The target is the Mth938-like domain-containing protein from Thermodesulfobacteriota, and the binder is an antibody Fv made of a heavy and a light variable domain, each numbered sequentially along its own chain.

Target sequence: MAHIDDYSFGSMTIDGHAFHEDVTIVRGKAAGGWWRKSGHLAGIQDLKDVVAARPKVLVLGTGSSGLLQIDPALPGLLREQGIELIAQPTPQAVATFNRLAQQSLDVAGAFHLTC

Starting binder, heavy then light: VH: QVQLKQSGPGLVAPSQSLSITCTVSGFSLTRKPMSWVRQPPGKGLEWLGVINSRGEEFYNSALKSRLTISKDNSKSQVFLKMNSLQSEDTARYYCASLRHSRGYKDYWGQGTSVTVSA VL: DVLMTQSPLSLPVSLGDQASISCRSSQSLLQGEGYNNLEWYLQKPGQSPKLLIYKVSKRASGVPNRFSGSGSGTDFTLKISRVEAEDLGVYYCFQKLHLELTFGGGTKLEIK

In silico complex, binder last:
């Protein structure tokens, strides 16, 4: 079970490992290098590994100030796959992810770490 | 053992440019961000900016028009350039790795004293 | 910008005294579940700054237990239970949650 130890602007520590780039947590495994086709917009095409894992919930961190935009179609497309989307500014998304993971909910995370 | 070693000029004329090099050993610049911080004599610390592992740059907004942070990953060097120096830019300039790894350890260069004299 | 305001600016003490330093942020540093992005640094005379406290209350490696941090949201306190000569210097609070990253103005701990 993955745990986010801390978040600062541009940095996140997950299970004791520091990441200094956008990061995903899928099936309890953190990976850096989360890349989006449009750097300021998250769409379904940016979440293929998440969709393939079929979590019950995706927690999406929209950046330190919440400036990452969400494709308006994304919640519906995820729902078609059985996935509930929770999108929040990354500081709040950290707390939401940890709470859901601690409750043993099948949760994935995708986190934008800068603006 | 992590070491941040700084080099650069000590005395600079007004309106000139400042260039400082921070040479890093003990970790890779492809894995960690690097920050610059300055301290005018007798005054507090001021964060100047950061360059992350991917080369993205973020700056103190009041100084952004005069600052450039860059790096050379192959030489393990981070650079600070500041243009149009004024007397209030007289300060000790530090490069730093402001924690983000296990154990929450920070690393600081020894600082470069820069005097802008009239 | 997140403004970090420290008080007092100067704190004269006798060795063995308790010292208390305040830091106030213009925006909340709380990240839910009680986590706050607040650090304390000590700069001893002639030295580079060094991390003292992270996550409000966690001591960095090698920091004696006479140092304690507390607070939440916008109000934070650093306490030194029995000041020793090696504790003299300037203390800075620091936040890394919001761009741009900001230090407090500093508190100089010095002998009366």
């Amino acid at each position: 079970m993955a745990h986010i130890d801390d978040y600062s602007f541009g940095s996140m520590t997950i299970d004791g490992h520091a990441f200094h780039e956008d990061v995903t947590i899928v099936r309890g495994k953190a990976a850096g290098g989360w890349w989006r086709k449009s750097g300021h917009l998250a769409g379904i095409q940016d979440l293929k590994d998440v969709v393939a894992a079929r979590p019950k919930v995706l927690v999406l961190g929209t950046g330190s100030s919440g400036l990452l935009q969400i494709d308006p179609a994304l919640p519906g497309l995820l729902r078609e796959q059985g996935i509930e989307l929770i999108a929040q500014p990354t500081p709040q998304a950290v707390a939401t992810f940890n709470r859901l993971a601690q409750q043993s909910l099948d949760v994935a995370g995708a986190f934008h770490l800068t603006c | 053992q992590v070491q941040l070693k700084q080099s650069g000029p000590g005395l600079v004329a007004p309106s000139q440019s400042l260039s400082i090099t921070c040479t890093v050993s003990g970790f890779s610049l492809t894995r960690k961000p690097m920050s610059w911080v300055r301290q005018p004599p007798g005054k507090g610390l001021e964060w100047l900016g950061v360059i992350n592992s991917r080369g993205e740059e973020f700056y103190n907004s009041a100084l952004k028009s005069r600052l450039t942070i860059s790096k050379d990953n192959s030489k393990s060097q981070v650079f600070l350039k500041m243009n149009s120096l004024q007397s209030e830019d007289t300060a000790r300039y530090y490069c730093a790795s402001l924690r983000h790894s296990r154990g929450y350890k920070d690393y600081w260069g020894q600082g470069t004293s820069v005097t802008v004299s009239a | 910008d997140v403004l970090m305001t420290q008080s007092p600016l100067s704190l004269p003490v006798s060795l063995g005294d308790q010292a208390s330093i305040s830091c106030r942020s213009s925006q909340s540093l709380l990240q839910g579940e009680g986590y706050n992005n607040l650090e304390w640094y000590l700069q001893k005379p002639g030295q580079s700054p060094k991390l003292l406290i992270y996550k409000v209350s966690k001591r960095a490696s090698g920091v004696p237990n006479r140092f304690s941090g507390s607070g939440s949201g916008t109000d934070f306190t650093l306490k030194i239970s029995r000041v020793e000569a090696e504790d003299l210097g300037v203390y800075y609070c620091f936040q890394k949650l919001h761009l741009e990253l900001t230090f407090g103005g500093g508190t100089k701990l010095e002998i009366k």

Every structure described here is a model, and every reported effect on binding was computed rather than measured at the bench.

The first round joined heavy R54Y + light Y35F. Binding of the target by this binder after the two substitutions was predicted to remain comparable, so the parent sequence stayed as it was. Heavy R54, in CDR-H2, had rested against the target's E21, and Y54 did the same. Light Y35, in CDR-L1, had only grazed the target's D6 and Y7, whereas F35 lay more firmly against D5 and D6. Tyrosine gives up arginine's positive charge beside an acid, but its large side chain could still cover E21, which may be why little changed overall.

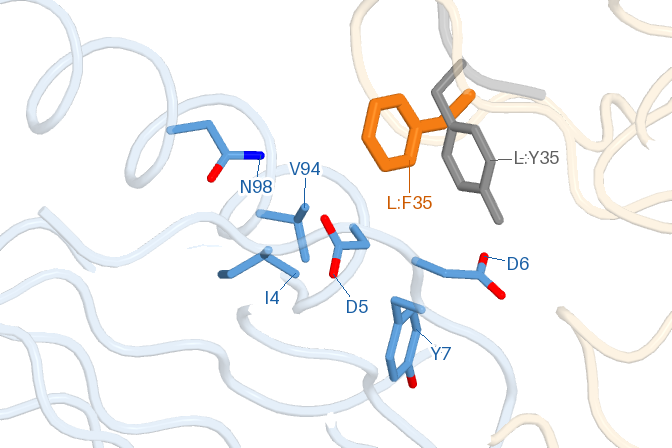
Light Y35F, with the old side chain in gray, the new one in orange and the target's I4, D5, D6, Y7, V94 and N98 in blue. Throughout, dashed lines are the polar contacts of just the one model drawn; the text follows the consensus of the predictions, so the two can differ.

The next round tried heavy R54A + heavy Y104K. In terms of binding the target, this pair presumably made the binder inferior to the parent sequence, which was kept. R54 had covered the target's E21; A54 made no steady contact with the target. In CDR-H3, Y104 had hydrogen-bonded to the target's D6, and K104 lost that bond without settling into another contact, despite a charge that should suit an acid. The whole pose shifted as well, and light Q31 no longer packed against the target's P91. Alanine is probably too small to replace arginine at E21, but the two losses came together and cannot be weighed separately.

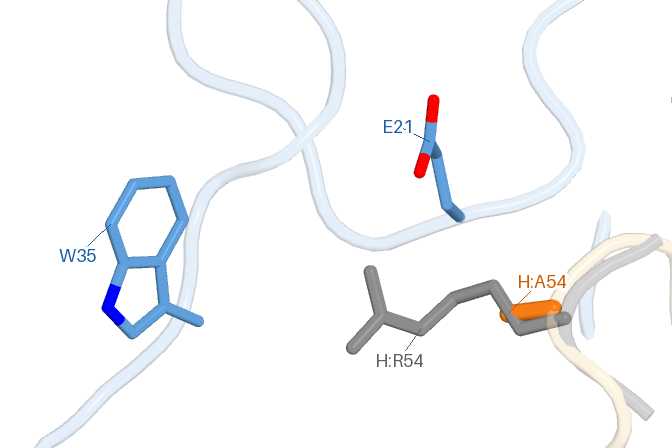
Heavy R54A, drawn with the target's E21 and W35.

Heavy R99V + light Y35M followed. Binding to the target under these substitutions was predicted to be severely impaired, and the parent sequence was retained. Heavy R99, in CDR-H3, had formed a salt bridge with the target's D6. Valine carries no charge and cannot form one, which is the likeliest reason for the drop. Light Y35 had made only slight contact with D6 and Y7, so less seemed to be at stake there, though M35 cannot be cleared of blame. The model gave no reliable placement of this variant on the target, so its new contacts cannot be described.

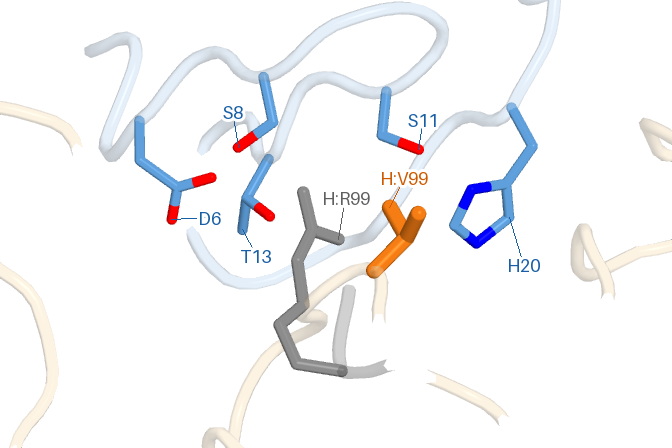
Heavy R99V laid onto the earlier design's pose, with the target's D6, S8, S11, T13 and H20.

Next came heavy R102W + light L99R. Binding of the target by this binder after the two substitutions was predicted to deteriorate, and the parent sequence was left unchanged. Heavy R102, in CDR-H3, had only brushed the target's G16 and H17. Light L99, in CDR-L3, had packed against the target's F9, a nonpolar contact. Arginine would bring a positive charge to that greasy spot, a plausible cost, but W102 was changed at the same time. Again, the modelled placement was too uncertain to show what either new side chain did.

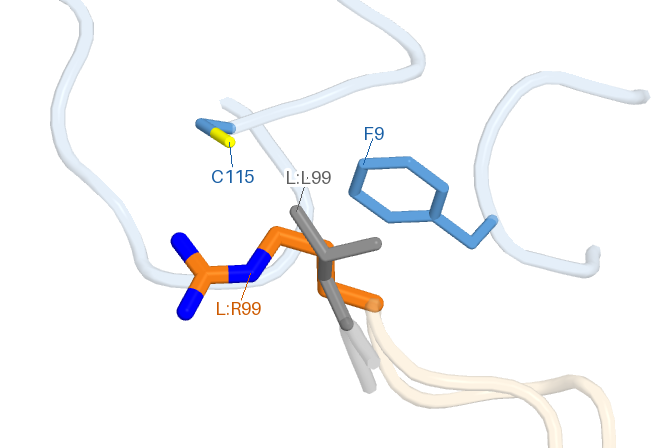
Light L99R, drawn with the target's F9 and C115.

Three substitutions were then combined: heavy N52F + heavy S101A + light Y35F. In terms of binding the target, they presumably made the binder superior to the parent sequence, and this triple variant became the new parent. In CDR-H2, N52 had merely touched the target's H20, while F52 packed against F9 and G10. In CDR-H3, A101 settled on the target's A18, which S101 had only grazed. Light F35 now lightly touched V94 and N98 instead of D6 and Y7, and light N37 lost a hydrogen bond to S8. The new aromatic contact between F52 and F9 is a reasonable source of the gain, though no single substitution was isolated.

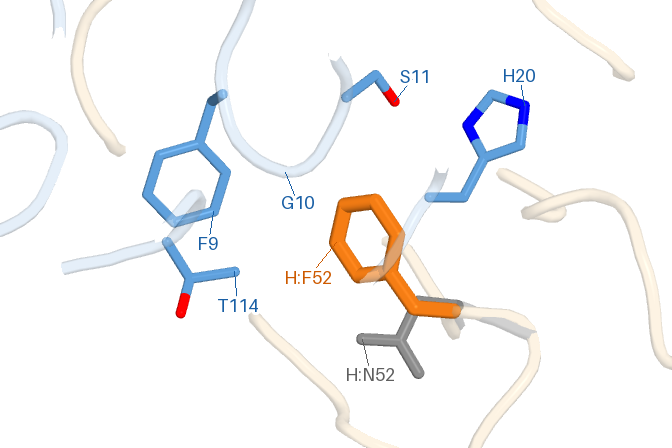
Heavy N52F, drawn with the target's F9, G10, S11, H20 and T114.

On that parent, the following round tested heavy F58K + light N37D. Binding to the target under this pair was predicted to be severely impaired, so neither substitution was carried forward. Heavy F58, in CDR-H2, had packed against the target's F9, T114 and C115. Lysine would replace that aromatic ring with a flexible, charged chain, a poor exchange beside F9. Light N37, in CDR-L1, had hydrogen-bonded to the backbone of the target's Y7, and D37 would bring a negative charge there. With no dependable pose for the variant, the damage cannot be divided between them.

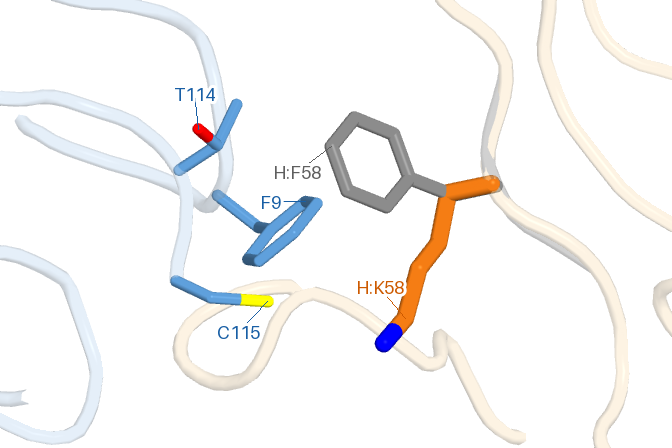
Heavy F58K laid onto the earlier design's pose, with the target's F9, T114 and C115.

Heavy L98P + light N37S came next. Binding of the target by this binder after the two substitutions was predicted to improve, and both entered the parent sequence. Heavy L98, at the start of CDR-H3, had made no steady contact with the target; P98 packed against H20. Light S37 kept the hydrogen bond to the backbone of Y7 that N37 had made, with a smaller polar side chain. Elsewhere, heavy F52 gained contact with T114 and light F35 with D5 and D6, while light L97 lost its packing on Y7. The added nonpolar contact at H20 may have helped, but the wider rearrangement makes the credit hard to assign.

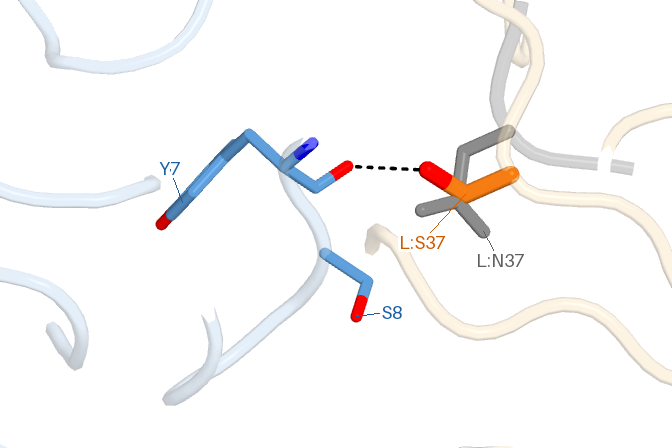
Light N37S, drawn with the target's Y7 and S8.

The next variant carried heavy F52I + light Q31L + light L99F. In terms of binding the target, it was presumably far inferior to the parent sequence, which was kept. Heavy F52 had packed against the target's F9, G10 and T114, but I52 only grazed H20 and T114. Light L31 still packed against Y7 and P91 but lost the hydrogen bond from Q31 to the backbone of Y7. Light F99 held on to F9 and also touched C115. Light L97 regained Y7, while S37 lost its hydrogen bond there. Isoleucine has no aromatic ring to set against F9, which may explain part of the fall.

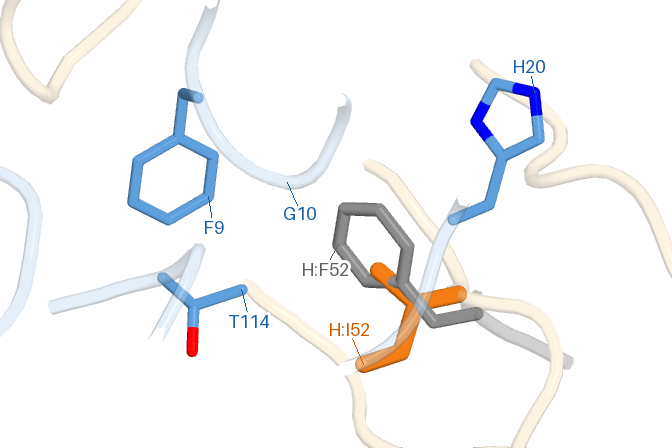
Heavy F52I, drawn with the target's F9, G10, H20 and T114.

Heavy K32T + heavy P33L + light L97I made up the following round. Binding to the target under these substitutions was predicted to be impaired, and the parent sequence stood. In CDR-H1, T32 touched the target's H20 as lightly as K32 had, and L33 packed against H20 just as P33 had. In CDR-L3, L97 had lightly touched Y7, F9, S64 and P91; I97 packed on S8 instead. Heavy S53 gained a hydrogen bond to the backbone of H20 and heavy E56 gained contact with T114, while heavy A101 lost A18. Contacts were both won and lost, and they do not clearly explain the result.

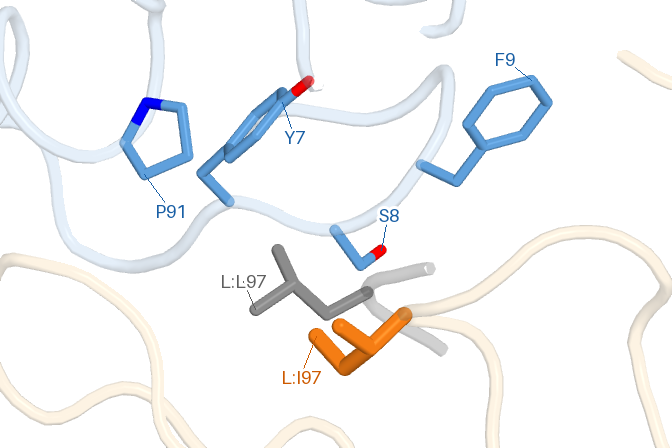
Light L97I, drawn with the target's Y7, S8, F9 and P91.

Heavy A101P + light H98F were tried together. Binding of the target by this binder after the two substitutions was predicted to improve, and the pair joined the parent sequence. Heavy A101 had packed against the target's A18; P101 covered both T13 and A18. In CDR-L3, H98 had made no steady contact, whereas F98 packed against S64, and the neighboring L97 regained Y7. Both new side chains offer more nonpolar surface than alanine or histidine, a likely benefit, although their shares cannot be separated.

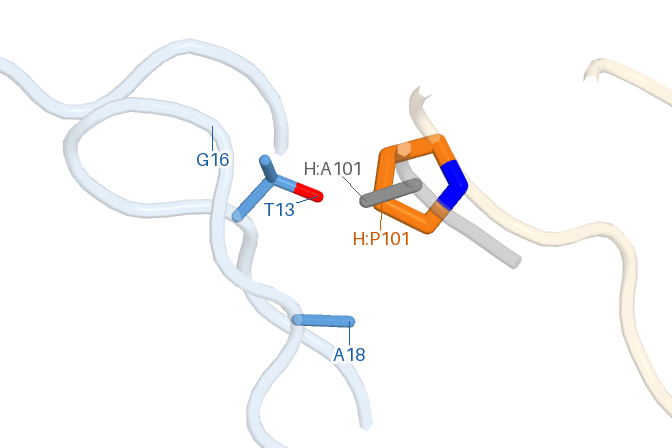
Heavy A101P, drawn with the target's T13, G16 and A18.

The next round combined heavy R54N + light G32L + light L99Y. In terms of binding the target, these substitutions presumably made the binder far inferior to the parent sequence, which remained in place. Heavy R54 had both packed against E21 and formed a salt bridge with it; N54, shorter and uncharged, only grazed it. In CDR-L1, G32 had shared a backbone-to-backbone hydrogen bond with the target's P91, and L32 packed on A95 instead. Light Y99 kept the contacts of L99 with F9 and C115. The lost charge pairing at E21 is a plausible contributor, but not a proven one.

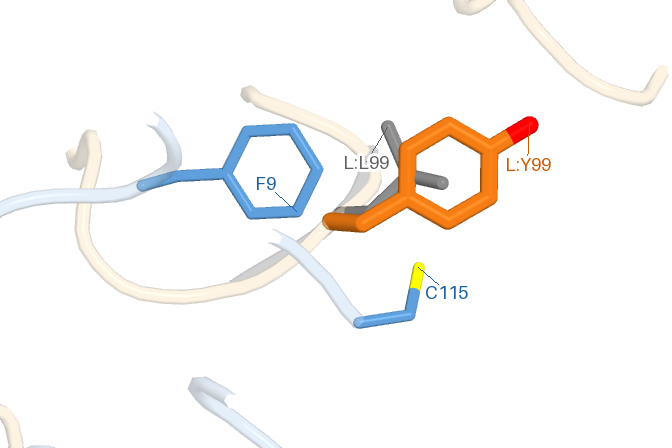
Light L99Y, drawn with the target's F9 and C115.

Heavy R99H + heavy P101A + heavy K105F, all in CDR-H3, followed. Binding to the target under this trio was predicted to be impaired, and the parent sequence was unchanged. R99 had formed a salt bridge with D6, but H99 made no steady contact. A101 kept T13 but lost A18, as might be expected of a smaller side chain. Position 105 made no steady contact before or after. Heavy Y104 gained a hydrogen bond to the backbone of F9, while light G32 lost its bond with P91.

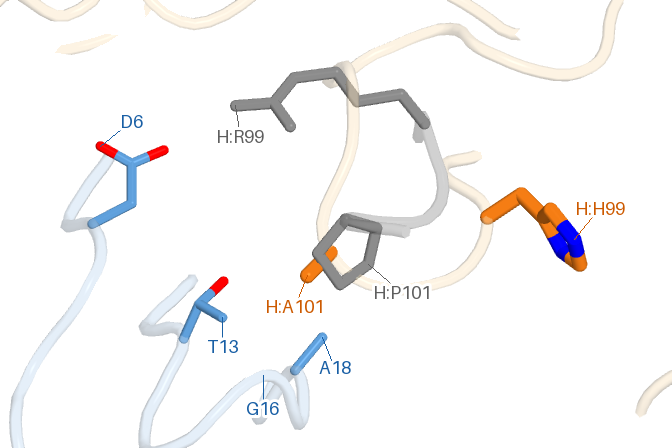
Heavy P101A and R99H, drawn with the target's D6, T13, G16 and A18.

Heavy R54Y + heavy P101A were then paired. Binding of the target by this binder after the two substitutions was predicted to deteriorate, and the parent sequence was retained. Y54 still packed against E21 and formed a hydrogen bond to it, in place of R54's salt bridge. A101 made no steady contact, where P101 had covered T13 and A18. The lost nonpolar contact at position 101 may account for much of the decline, though the change at 54 could have added to it.

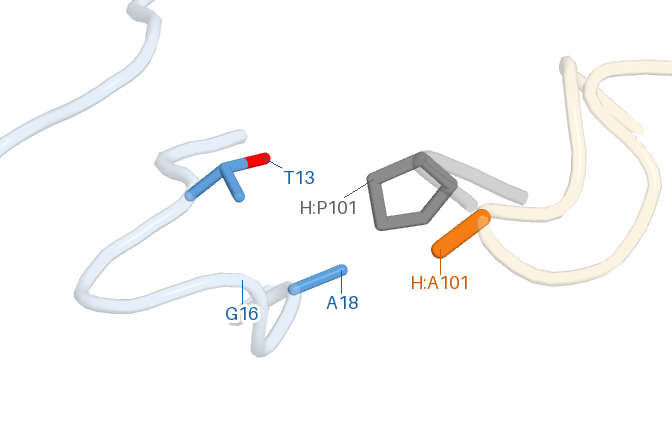
Heavy P101A, made alongside R54Y, drawn with the target's T13, G16 and A18.

Heavy P101A + heavy K105F formed another pair. In terms of binding the target, they presumably made the binder inferior to the parent sequence, which was kept. A101 again held T13 but not A18, and F105 found no steady contact despite its large ring. Y104 gained a hydrogen bond to the backbone of F9, but R99 lost its salt bridge with D6, although R99 itself was untouched, and light G32 lost its bond with P91. The smaller side chain at 101 may have weakened the fit of the loop, but K105F was not tested without it.

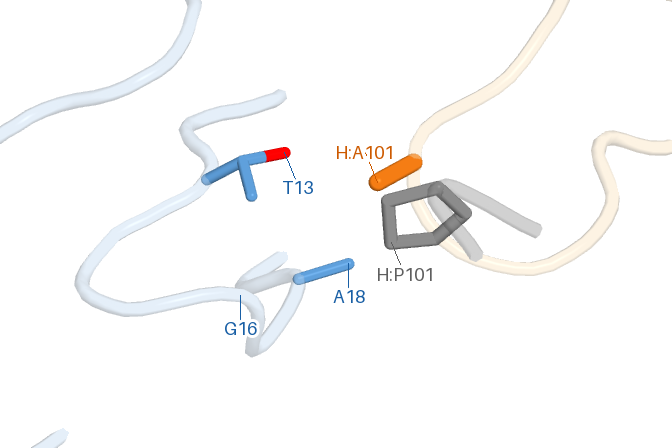
Heavy P101A, made alongside K105F, drawn with the target's T13, G16 and A18.

The overall best was therefore the variant that introduced heavy A101P + light H98F. Relative to the starting binder it carries heavy N52F, L98P and S101P and light Y35F, N37S and H98F, and its binding is predicted to be far better.

Best binder, heavy then light: VH: QVQLKQSGPGLVAPSQSLSITCTVSGFSLTRKPMSWVRQPPGKGLEWLGVIFSRGEEFYNSALKSRLTISKDNSKSQVFLKMNSLQSEDTARYYCASPRHPRGYKDYWGQGTSVTVSA VL: DVLMTQSPLSLPVSLGDQASISCRSSQSLLQGEGFNSLEWYLQKPGQSPKLLIYKVSKRASGVPNRFSGSGSGTDFTLKISRVEAEDLGVYYCFQKLFLELTFGGGTKLEIK

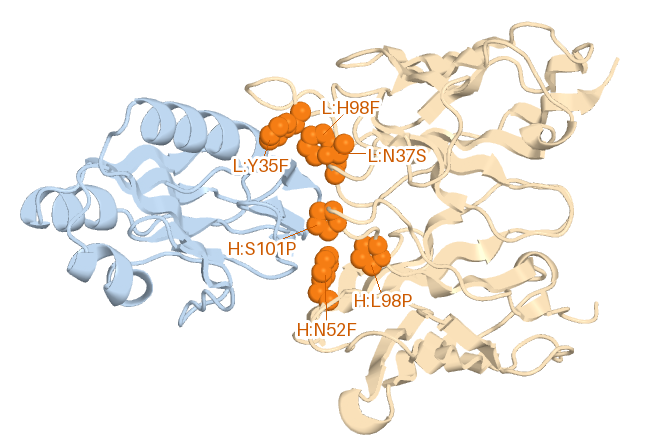
The whole modelled complex, with the target in pale blue, the binder in pale orange and the side chains that differ from the start as orange spheres.

The predictions favor a binder that meets this target's nonpolar patch, F9 with T114 and C115, with aromatic side chains at heavy 52 and 58. Isoleucine at 52 and lysine at 58 both appeared in variants predicted to be far worse. Light L99 also serves this patch: arginine, phenylalanine and tyrosine there all came with losses, always beside other changes, so leucine is the safer choice.

The acids call for positive charge. Arginine at heavy 99 suits D6, and valine or histidine there came with losses. Arginine at heavy 54 suits E21; tyrosine was tolerated in one pairing, while alanine and asparagine appeared only in weaker variants.

Proline at heavy 101 is favored for covering T13 and A18, since returning to alanine accompanied a predicted loss all three times, though never alone. Proline at heavy 33 and 98 packs against H20. On the light chain, a small or medium polar side chain at 37, serine or asparagine, can reach the backbone of Y7, as can Q31, while aspartate at 37 looks risky. Phenylalanine at light 35 and 98 fits the best model, and glycine at 32 allows a backbone hydrogen bond with P91. Above all, the predictions advise against placing charge on the F9 patch, removing it opposite D6 and E21, or trimming side chains that already fill a contact.